# Redesigning a Two-Helix Face, One Variant at a Time

The target is a Duf167 domain protein from Sclerotiniaceae, and the binder is a 74-residue minibinder.

Target sequence: MASIIPTMKCTAGGFLKIVKQTIHLSCHVKPNSSASRVGVKAFSDTSSSIEVCVAQPARDNEANKGVVEVLSHILKCPKTDLEVIRGKTSKNKIIAYKGIEDLLANDSLAELTLEGVRQRLQMASRTAEP

Starting design: GLSEEELYELEKKESMRELRKIKRALKEGLLNKKELKYFISQLEDYADFQFKDDKEMREKYKKVIELLKKKLAQ

Co-folded model of the target and the binder:
């Protein structure tokens, strides 16, 4: 383990990581969700992906638009800062969070930024519990 | 595993470390306008979520948020 009191709320399962001055989010997307279920579900520091429920159907990039919309709301960032970069036709998707390169280029801020993203996901998961 | 009280104390310790890092970055002029807005939003929301009933921690967050807001207004 990296330390006795780790930043274990970040990255242990790999669903959230810094790659090339972006943050990659590994998501398992559930389409066709009711409005009350849309959002990020509970996760742990050992999760390898986060479950994201979207209202959109699974076809014609609708789920891709849905996950970007959900994450844009949660992270309080414009949709243009988010891109599905892998798994466009799969429920298992990787979303890149761009536009924060300055925060990630500075080592002292990068850990803070990664933890900030995790905190927003955590806050959202607690308000959207099934 | 750790008790709920032990986990809360670890969270406070980590939060104070984070606040110290943000203050240092601010003093060193490392934060542009977008980054100032980013941290203001993060700190406001997280303090309300995690420390809503902890007057001491909320005051620590408030002081850092005020510093960030003053810099943003310059």
């Amino acid at each position: 383990m990296a330390s006795i009191i780790p930043t274990m709320k970040c990255t242990a399962g790999g669903f959230l990581k810094i790659v090339k001055q972006t943050i990659h989010l590994s998501c398992h997307v559930k389409p066709n969700s009711s409005a009350s279920r849309v959002g990020v579900k509970a996760f742990s520091d050992t999760s390898s992906s986060i479950e994201v429920c979207v209202a959109q159907p699974a076809r014609d990039n609708e789920a891709n638009k849905g996950v970007v919309e959900v994450l844009s709301h949660i992270l309080k960032c414009p949709k243009t800062d988010l891109e599905v970069i892998r798994g466009k036709t799969s429920k298992n998707k990787i979303i890149a969070y761009k536009g924060i390169e300055d925060l990630l280029a500075n080592d002292s801020l990068a850990e803070l930024t990664l933890e900030g993203v995790r905190q927003r996901l955590q806050m959202a998961s607690r308000t959207a519990e099934p | 595993g750790l008790s709920e009280e032990e986990l809360y104390e670890l969270e406070k310790k980590e939060s104070m470390r984070e606040l110290r890092k943000i203050k240092r970055a601010l003093k060193e002029g490392l934060l542009n306008k977008k980054e100032l807005k980013y941290f203001i939003s993060q700190l406001e929301d997280y303090a309300d979520f995690q420390f809503k009933d902890d007057k001491e921690m909320r005051e620590k967050y408030k002081k850092v948020i005020e510093l960030l807001k003053k810099k943003l207004a310059q």

The binder's first two helices lie against a target surface built mostly from the helical residues between D102 and M123. On helix 1, binder residues E18, K21 and I22 gather around target L112, and K21 also forms a salt bridge with target E111. Further back, E11 pairs with target K9. On helix 2, E35, Y38 and F39 pack on target L103, Q42 and D45 engage target R120, and Y46 and F49 cover target M123. Two binder glutamates have an awkward setting: E18 is close to target E115, and E35 is close to target D102, so like charges face each other.

Every structure here is computed, and each change in binding is a structure prediction model's score for that variant's interface, not a laboratory measurement. Whether any of these designs truly binds is unknown. Each variant is compared with the working design, meaning the best so far by that score.

## 1. K21D + Y46F

The first variant changed one residue on each helix. K21 formed a salt bridge with target E111 and packed on L112; Y46 packed on target Q119 and M123. The substitutions gave K21 the opposite charge and removed the hydroxyl from Y46.

Computed binding went down by a large margin, and the working design stayed as it was. The model reached no confident placement, so new contacts cannot be read. A likely contributor is D21, whose negative charge would face E111 where a positive one had been.

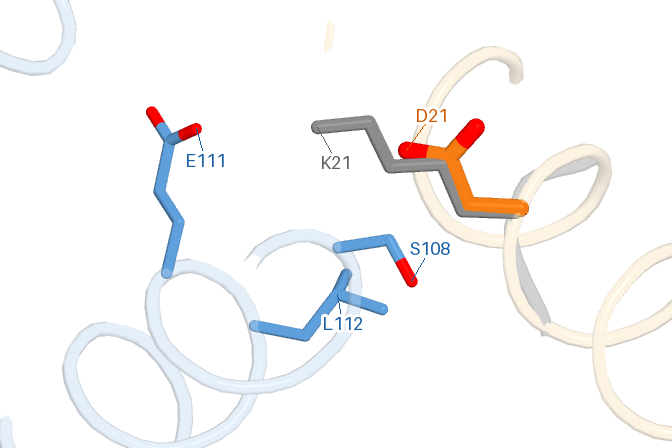
Close-up of K21D laid onto the earlier design's pose, with the old side chain in gray, the new one in orange and target residues S108, E111 and L112 in blue. Each close-up shows one of several predicted models, with close polar atoms joined by dashes; the text follows the consensus of the predictions, so the two can differ.

## 2. E18F + Y38F

E18 packed on target L112 with its charge near E115, while Y38 packed on target L103. Both positions became phenylalanine.

The variant was far inferior by the score and was set aside. F18 packed on L112 and E115, and F38 reached both L103 and T113, yet D45 no longer packed on R120. The contacts near the two substitutions do not explain so large a drop.

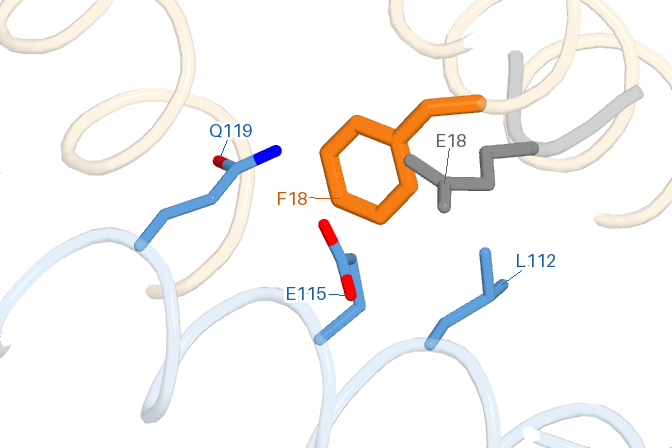
Close-up of E18F beside target residues L112, E115 and Q119.

## 3. E18H + E35W

This variant replaced both of the awkwardly placed glutamates. E18 sat on target L112 near E115; E35 packed on target L103 near D102.

In silico, it performed about the same as the working design, which was kept. H18 packed on L112 and E115. W35 packed on I100, D102 and L103 and hydrogen-bonded to D102. Removing two like-charge encounters may have helped, but any benefit did not show in the overall score.

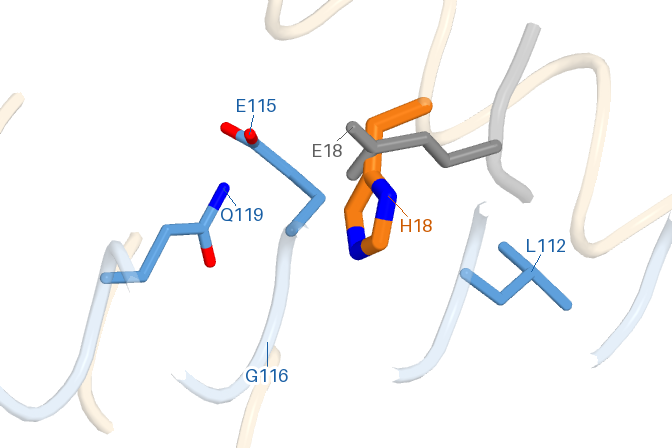
Close-up of E18H near target residues L112, E115, G116 and Q119.

## 4. K21V + F49M

K21 came up again, this time exchanged for a neutral, branched residue, so its salt bridge with target E111 was at stake. At the far end of helix 2, F49, which packed on target Q122, M123 and R126, became methionine.

The pair was computed to be strongly unfavorable, and neither substitution was kept. No reliable pose emerged. Valine cannot form a salt bridge with E111, which may be part of the cost, though the change at F49 cannot be separated from it.

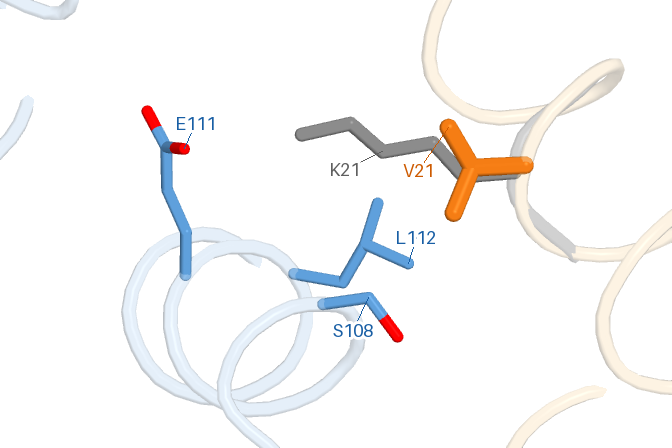
Close-up of K21V laid onto the earlier design's pose, with target residues S108, E111 and L112.

## 5. E11I + I22E

These two helix 1 substitutions swapped character: a charged residue became greasy and a greasy one became charged. E11 held a salt bridge with target K9, and I22 packed on target L112.

The variant underperformed badly in silico, leaving the working design in place. Its pose was too uncertain to interpret. The chemistry offers a plausible reason: isoleucine cannot pair with K9, and a charged glutamate is a poor match for L112.

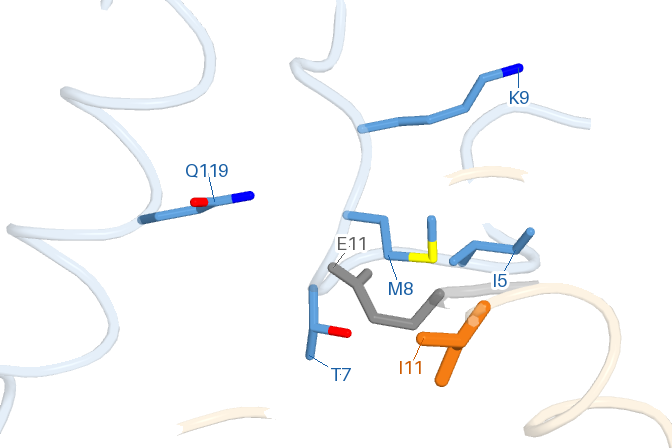
Close-up of E11I with target residues I5, T7, M8, K9 and Q119.

## 6. E35D + F39M

E35 and F39 both packed on target L103, and E35 also brought its negative charge close to D102. Aspartate kept that charge on a shorter side chain, while methionine replaced the aromatic ring at 39.

By the score this was much inferior, so both substitutions were dropped. The prediction gave no dependable contacts. D35 retained the charge that sat poorly near D102, and M39 lost the ring, but the result cannot be divided between them.

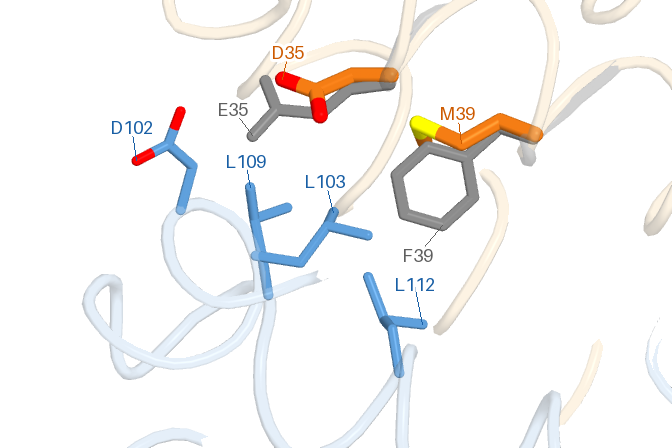
Close-up of F39M and E35D laid onto the earlier design's pose, with target residues D102, L103, L109 and L112.

## 7. E14V + I22V

E14 made only faint contact with target T7, whereas I22 packed on target L112. Both became valine, a modest trim in the case of I22.

Computed binding fell sharply, and the variant was not carried forward. V14 had no lasting contact with the target, V22 still packed on L112, and D45 no longer packed on M123. Valine is smaller than isoleucine and may fill the space less well, but the contacts leave most of the drop unexplained.

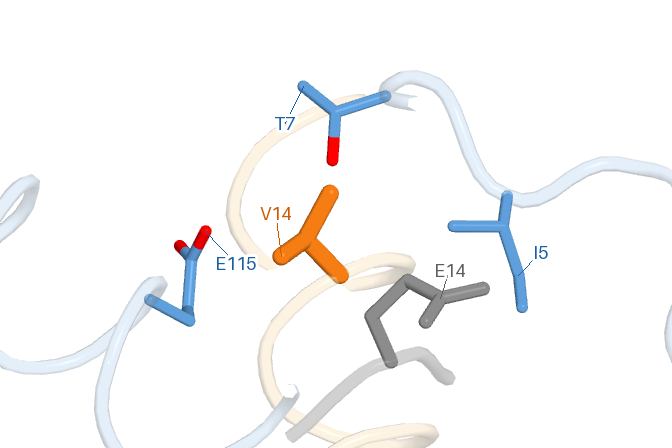
Close-up of E14V near target residues I5, T7 and E115.

## 8. E35P + F49L

Here E35, close to target D102 and packed on L103, became proline. F49, packed on target Q122, M123 and R126, became leucine.

The outcome was heavily unfavorable in the computation, and the working design did not change. No trustworthy pose was found. Proline commonly disrupts helices, and position 35 lies within one, which probably mattered; the loss of the ring at 49 may have added to it.

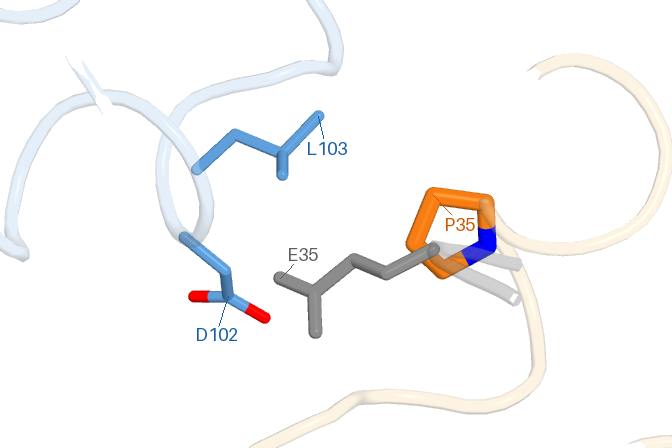
Close-up of E35P laid onto the earlier design's pose, with target residues D102 and L103.

## 9. L7E + Q42N

L7, on helix 1, had no steady contact with the target. Q42 was busy: its side chain hydrogen-bonded to the backbone of target G116 and to R120, and it packed on both. The substitutions placed a charge at 7 and shortened the side chain at 42.

This variant underperformed by a wide margin in silico and was discarded. E7 still touched nothing steadily, and N42 kept only the hydrogen bond to R120. Asparagine's shorter reach is a reasonable explanation for the lost contacts, though L7E may also have contributed to the score.

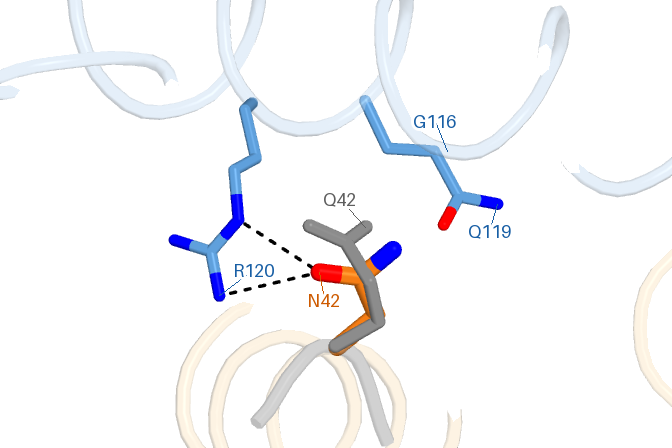
Close-up of Q42N with target residues G116, Q119 and R120.

## 10. F39M + F49Y

F39 packed on target L103, and F49 on target Q122, M123 and R126. Methionine took the first position; tyrosine, which keeps a ring but adds a hydroxyl, took the second.

The score placed the variant far below the working design, which stood. With no confident pose, there were no contacts to compare. Added polarity at 49 or the missing ring at 39 could be responsible, and the pairing does not say which.

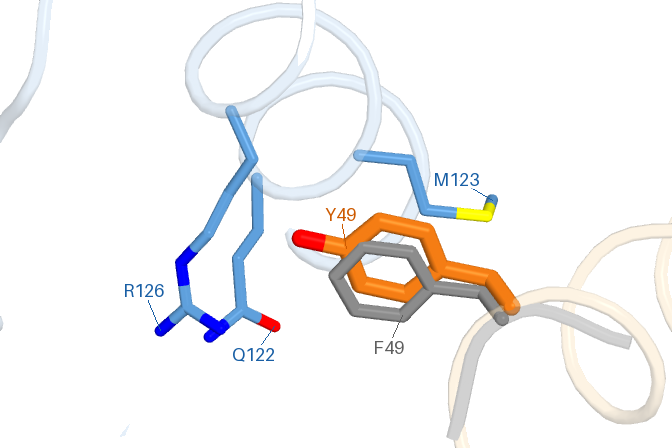
Close-up of F49Y laid onto the earlier design's pose, with target residues Q122, M123 and R126.

## 11. Q42L + F49E

Q42's hydrogen bonds to target R120 and the G116 backbone were tested against a greasy leucine. F49, packed on target Q122, M123 and R126, became a charged glutamate.

Computed binding dropped steeply, so neither substitution stayed. L42 still packed on G116 and R120 but made no hydrogen bonds, and E49 touched only M123. D45 also lost its packing on R120 and M123. Both replacements seem mismatched in polarity to their surroundings.

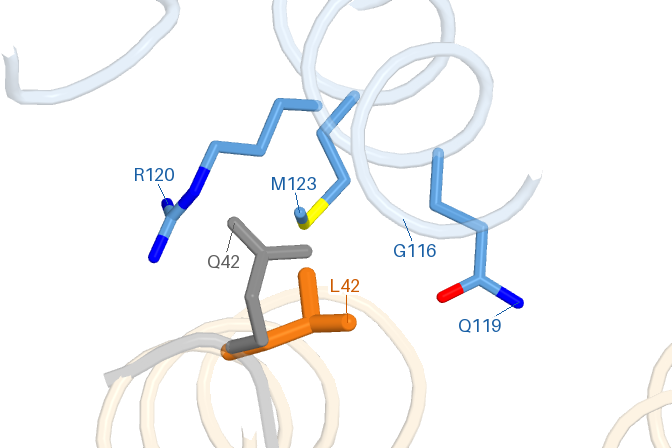
Close-up of Q42L with target residues G116, Q119, R120 and M123.

## 12. Y38L + Q42Y

Y38 packed on target L103, one helical turn from Q42 and its contacts with target G116 and R120. Leucine removed the ring at 38, and tyrosine introduced one at 42.

The pair was greatly inferior by the score and went no further. The model could not settle on a pose. Tyrosine is much bulkier than glutamine, so crowding near G116 is one possible cause.

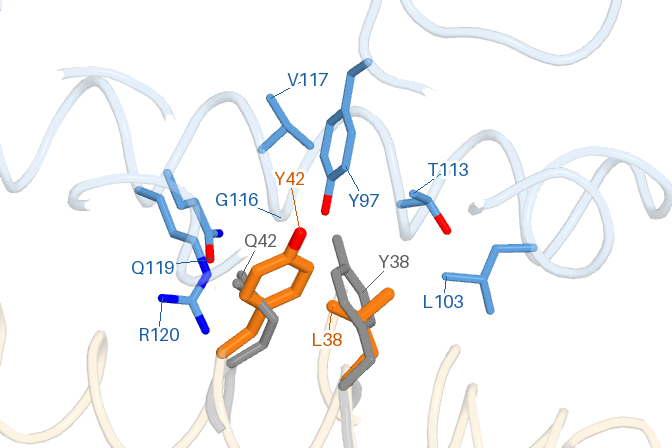
Close-up of Q42Y and Y38L with target residues Y97, L103, T113, G116, V117, Q119 and R120.

## 13. Y38F + Y46N

Both tyrosines on helix 2 were changed. Y38, on target L103, lost only its hydroxyl; Y46, on target Q119 and M123, became a small polar asparagine.

In silico the variant fared far worse, and the working design was retained. Its interface could not be placed with confidence. Asparagine offers much less surface to M123 than tyrosine does, a likely weakness, although Y38F changed alongside it.

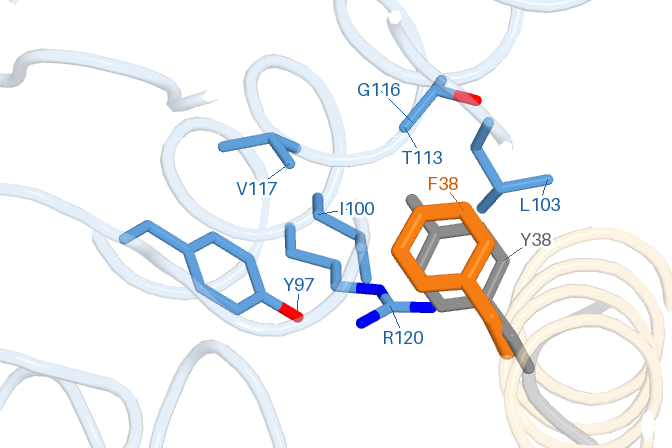
Close-up of Y38F with target residues Y97, I100, L103, T113, G116, V117 and R120.

## 14. R17Y + K34Q

R17 had no steady contact with the target. K34, at the start of helix 2, used its side chain to hydrogen-bond to the backbone of target G99. They became tyrosine and glutamine.

The computation judged this strongly unfavorable, and both original residues remained. No confident pose was available. Glutamine can still hydrogen-bond but is shorter and uncharged; whether that or the new ring at 17 did the damage is unresolved.

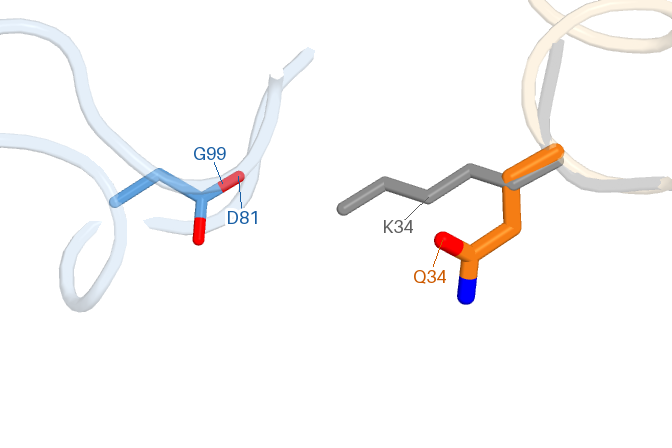
Close-up of K34Q laid onto the earlier design's pose, with target residues D81 and G99.

## 15. Y38F + Y46K

Y38F appeared again, now beside a lysine in place of Y46. As before, Y38 packed on target L103 and Y46 on target Q119 and M123.

Computed binding was much lower, and the variant was rejected. The binder shifted on the target. F38 packed on L103, T113 and V117, but K46 kept only a slight contact with Q119. K34 gained a salt bridge with target D81, while K21 lost its own with E111. Replacing a ring with a flexible charged chain probably weakened the hold on M123.

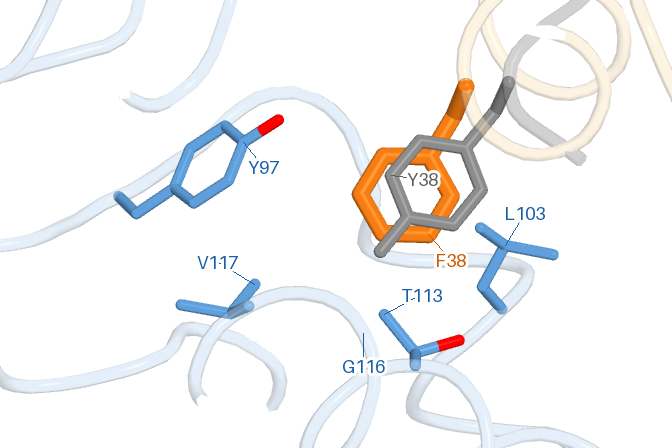
Close-up of Y38F with target residues Y97, L103, T113, G116 and V117.

## 16. L7R + E35A

L7, without steady target contact, became arginine. E35, which packed on target L103 with its charge near D102, became alanine.

This variant outperformed the working design in silico and replaced it, so R7 and A35 were carried forward. R7 still made no steady contact, and A35 only grazed L103. Elsewhere, N32 packed on D102 and Y38 on T113, though F39 no longer packed on L103. Relief of the repulsion between E35 and D102 is a likely reason, with any share from L7R unknown.

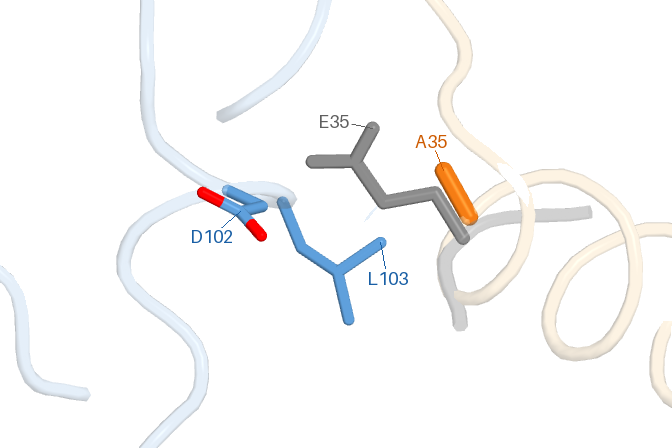
Close-up of E35A with target residues D102 and L103.

## 17. N32F + Y46M

In the updated working design, N32, in the loop between the helices, hydrogen-bonded to and packed on target D102. It became phenylalanine, while Y46, still on target Q119 and M123, became methionine.

The result was far inferior by the score, and R7 and A35 remained the only accepted changes. F32 lost steady contact with the target, while M46 kept both of its neighbors. Phenylalanine's side chain cannot hydrogen-bond to D102, which may explain part of the loss.

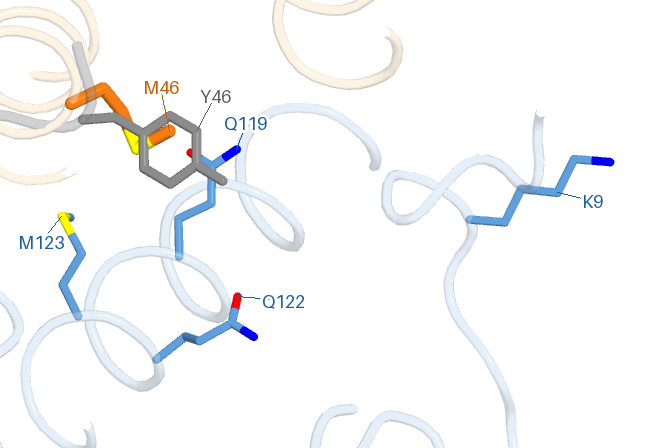
Close-up of Y46M with target residues K9, Q119, Q122 and M123.

## 18. E18T + Y38F

E18 now packed on target L112 and hydrogen-bonded to Q119. Y38 packed on target L103 and T113, and its side chain hydrogen-bonded to the backbone of T113. Threonine and phenylalanine replaced them.

The pair was computed to be favorable, and both substitutions joined the working design. T18 hydrogen-bonded to E115, and F38 kept its packing on L103 and T113 without the hydrogen bond. A small, uncharged residue may suit the space beside E115 better than glutamate, but the gain belongs to the pair.

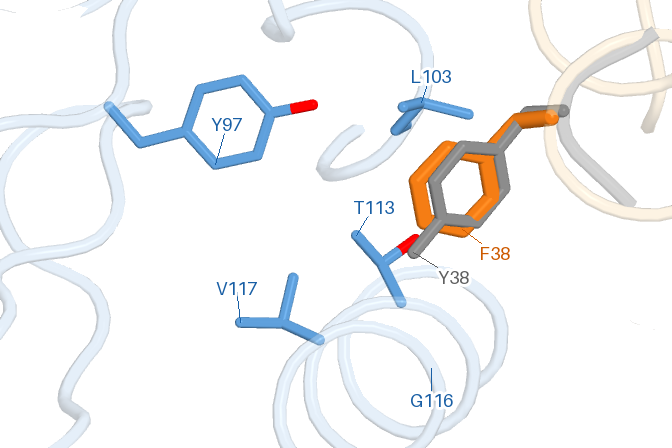
Close-up of Y38F with target residues Y97, L103, T113, G116 and V117.

## The final design

The last working design is the overall best, carrying L7R, E18T, E35A and Y38F. Its computed binding is far above that of the starting design, and its predicted interface is confident.

Final design: GLSEEERYELEKKESMRTLRKIKRALKEGLLNKKALKFFISQLEDYADFQFKDDKEMREKYKKVIELLKKKLAQ

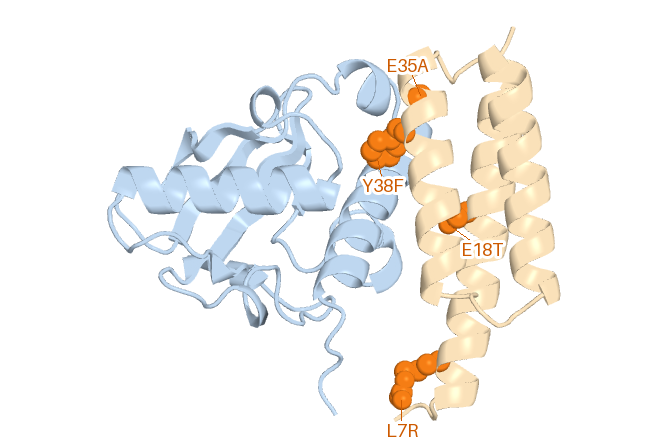
The whole final complex, with the target in pale blue, the binder in pale orange and the side chains that differ from the start as orange spheres.

## What this target wants from a binder

The predictions favor a mixed surface: greasy side chains over the target's leucines and M123, with charged and polar partners around them.

On helix 1, they favor a positive residue at 21 to pair with target E111; both replacements tried there came with large losses. Isoleucine at 22 suits L112, and neither glutamate nor valine fared well in its place. At 18, near E115, threonine was part of a gain, histidine of a neutral result and phenylalanine of a loss.

On helix 2, position 35 seems best without a negative charge near D102. Alanine came with a gain and tryptophan with no change, whereas aspartate and proline accompanied large losses. An aromatic residue at 38 suits L103 and T113, but phenylalanine succeeded only alongside E18T, in a background that already held L7R and E35A. F39 and F49 are best left as phenylalanine, and Y46 as tyrosine, since every replacement tried fared badly. Q42 needs its length and its hydrogen-bonding ability near G116 and R120. D45, never changed, keeps salt bridges with K76 and R120 in the final model.

At the edge, K34 and N32 appear worth keeping for their hydrogen bonds to G99 and D102. What to avoid is negative charge facing E111 or D102, charge in place of the greasy contacts, and lost aromatic rings near M123. Because every variant carried two substitutions, these are leanings for single positions, not proofs.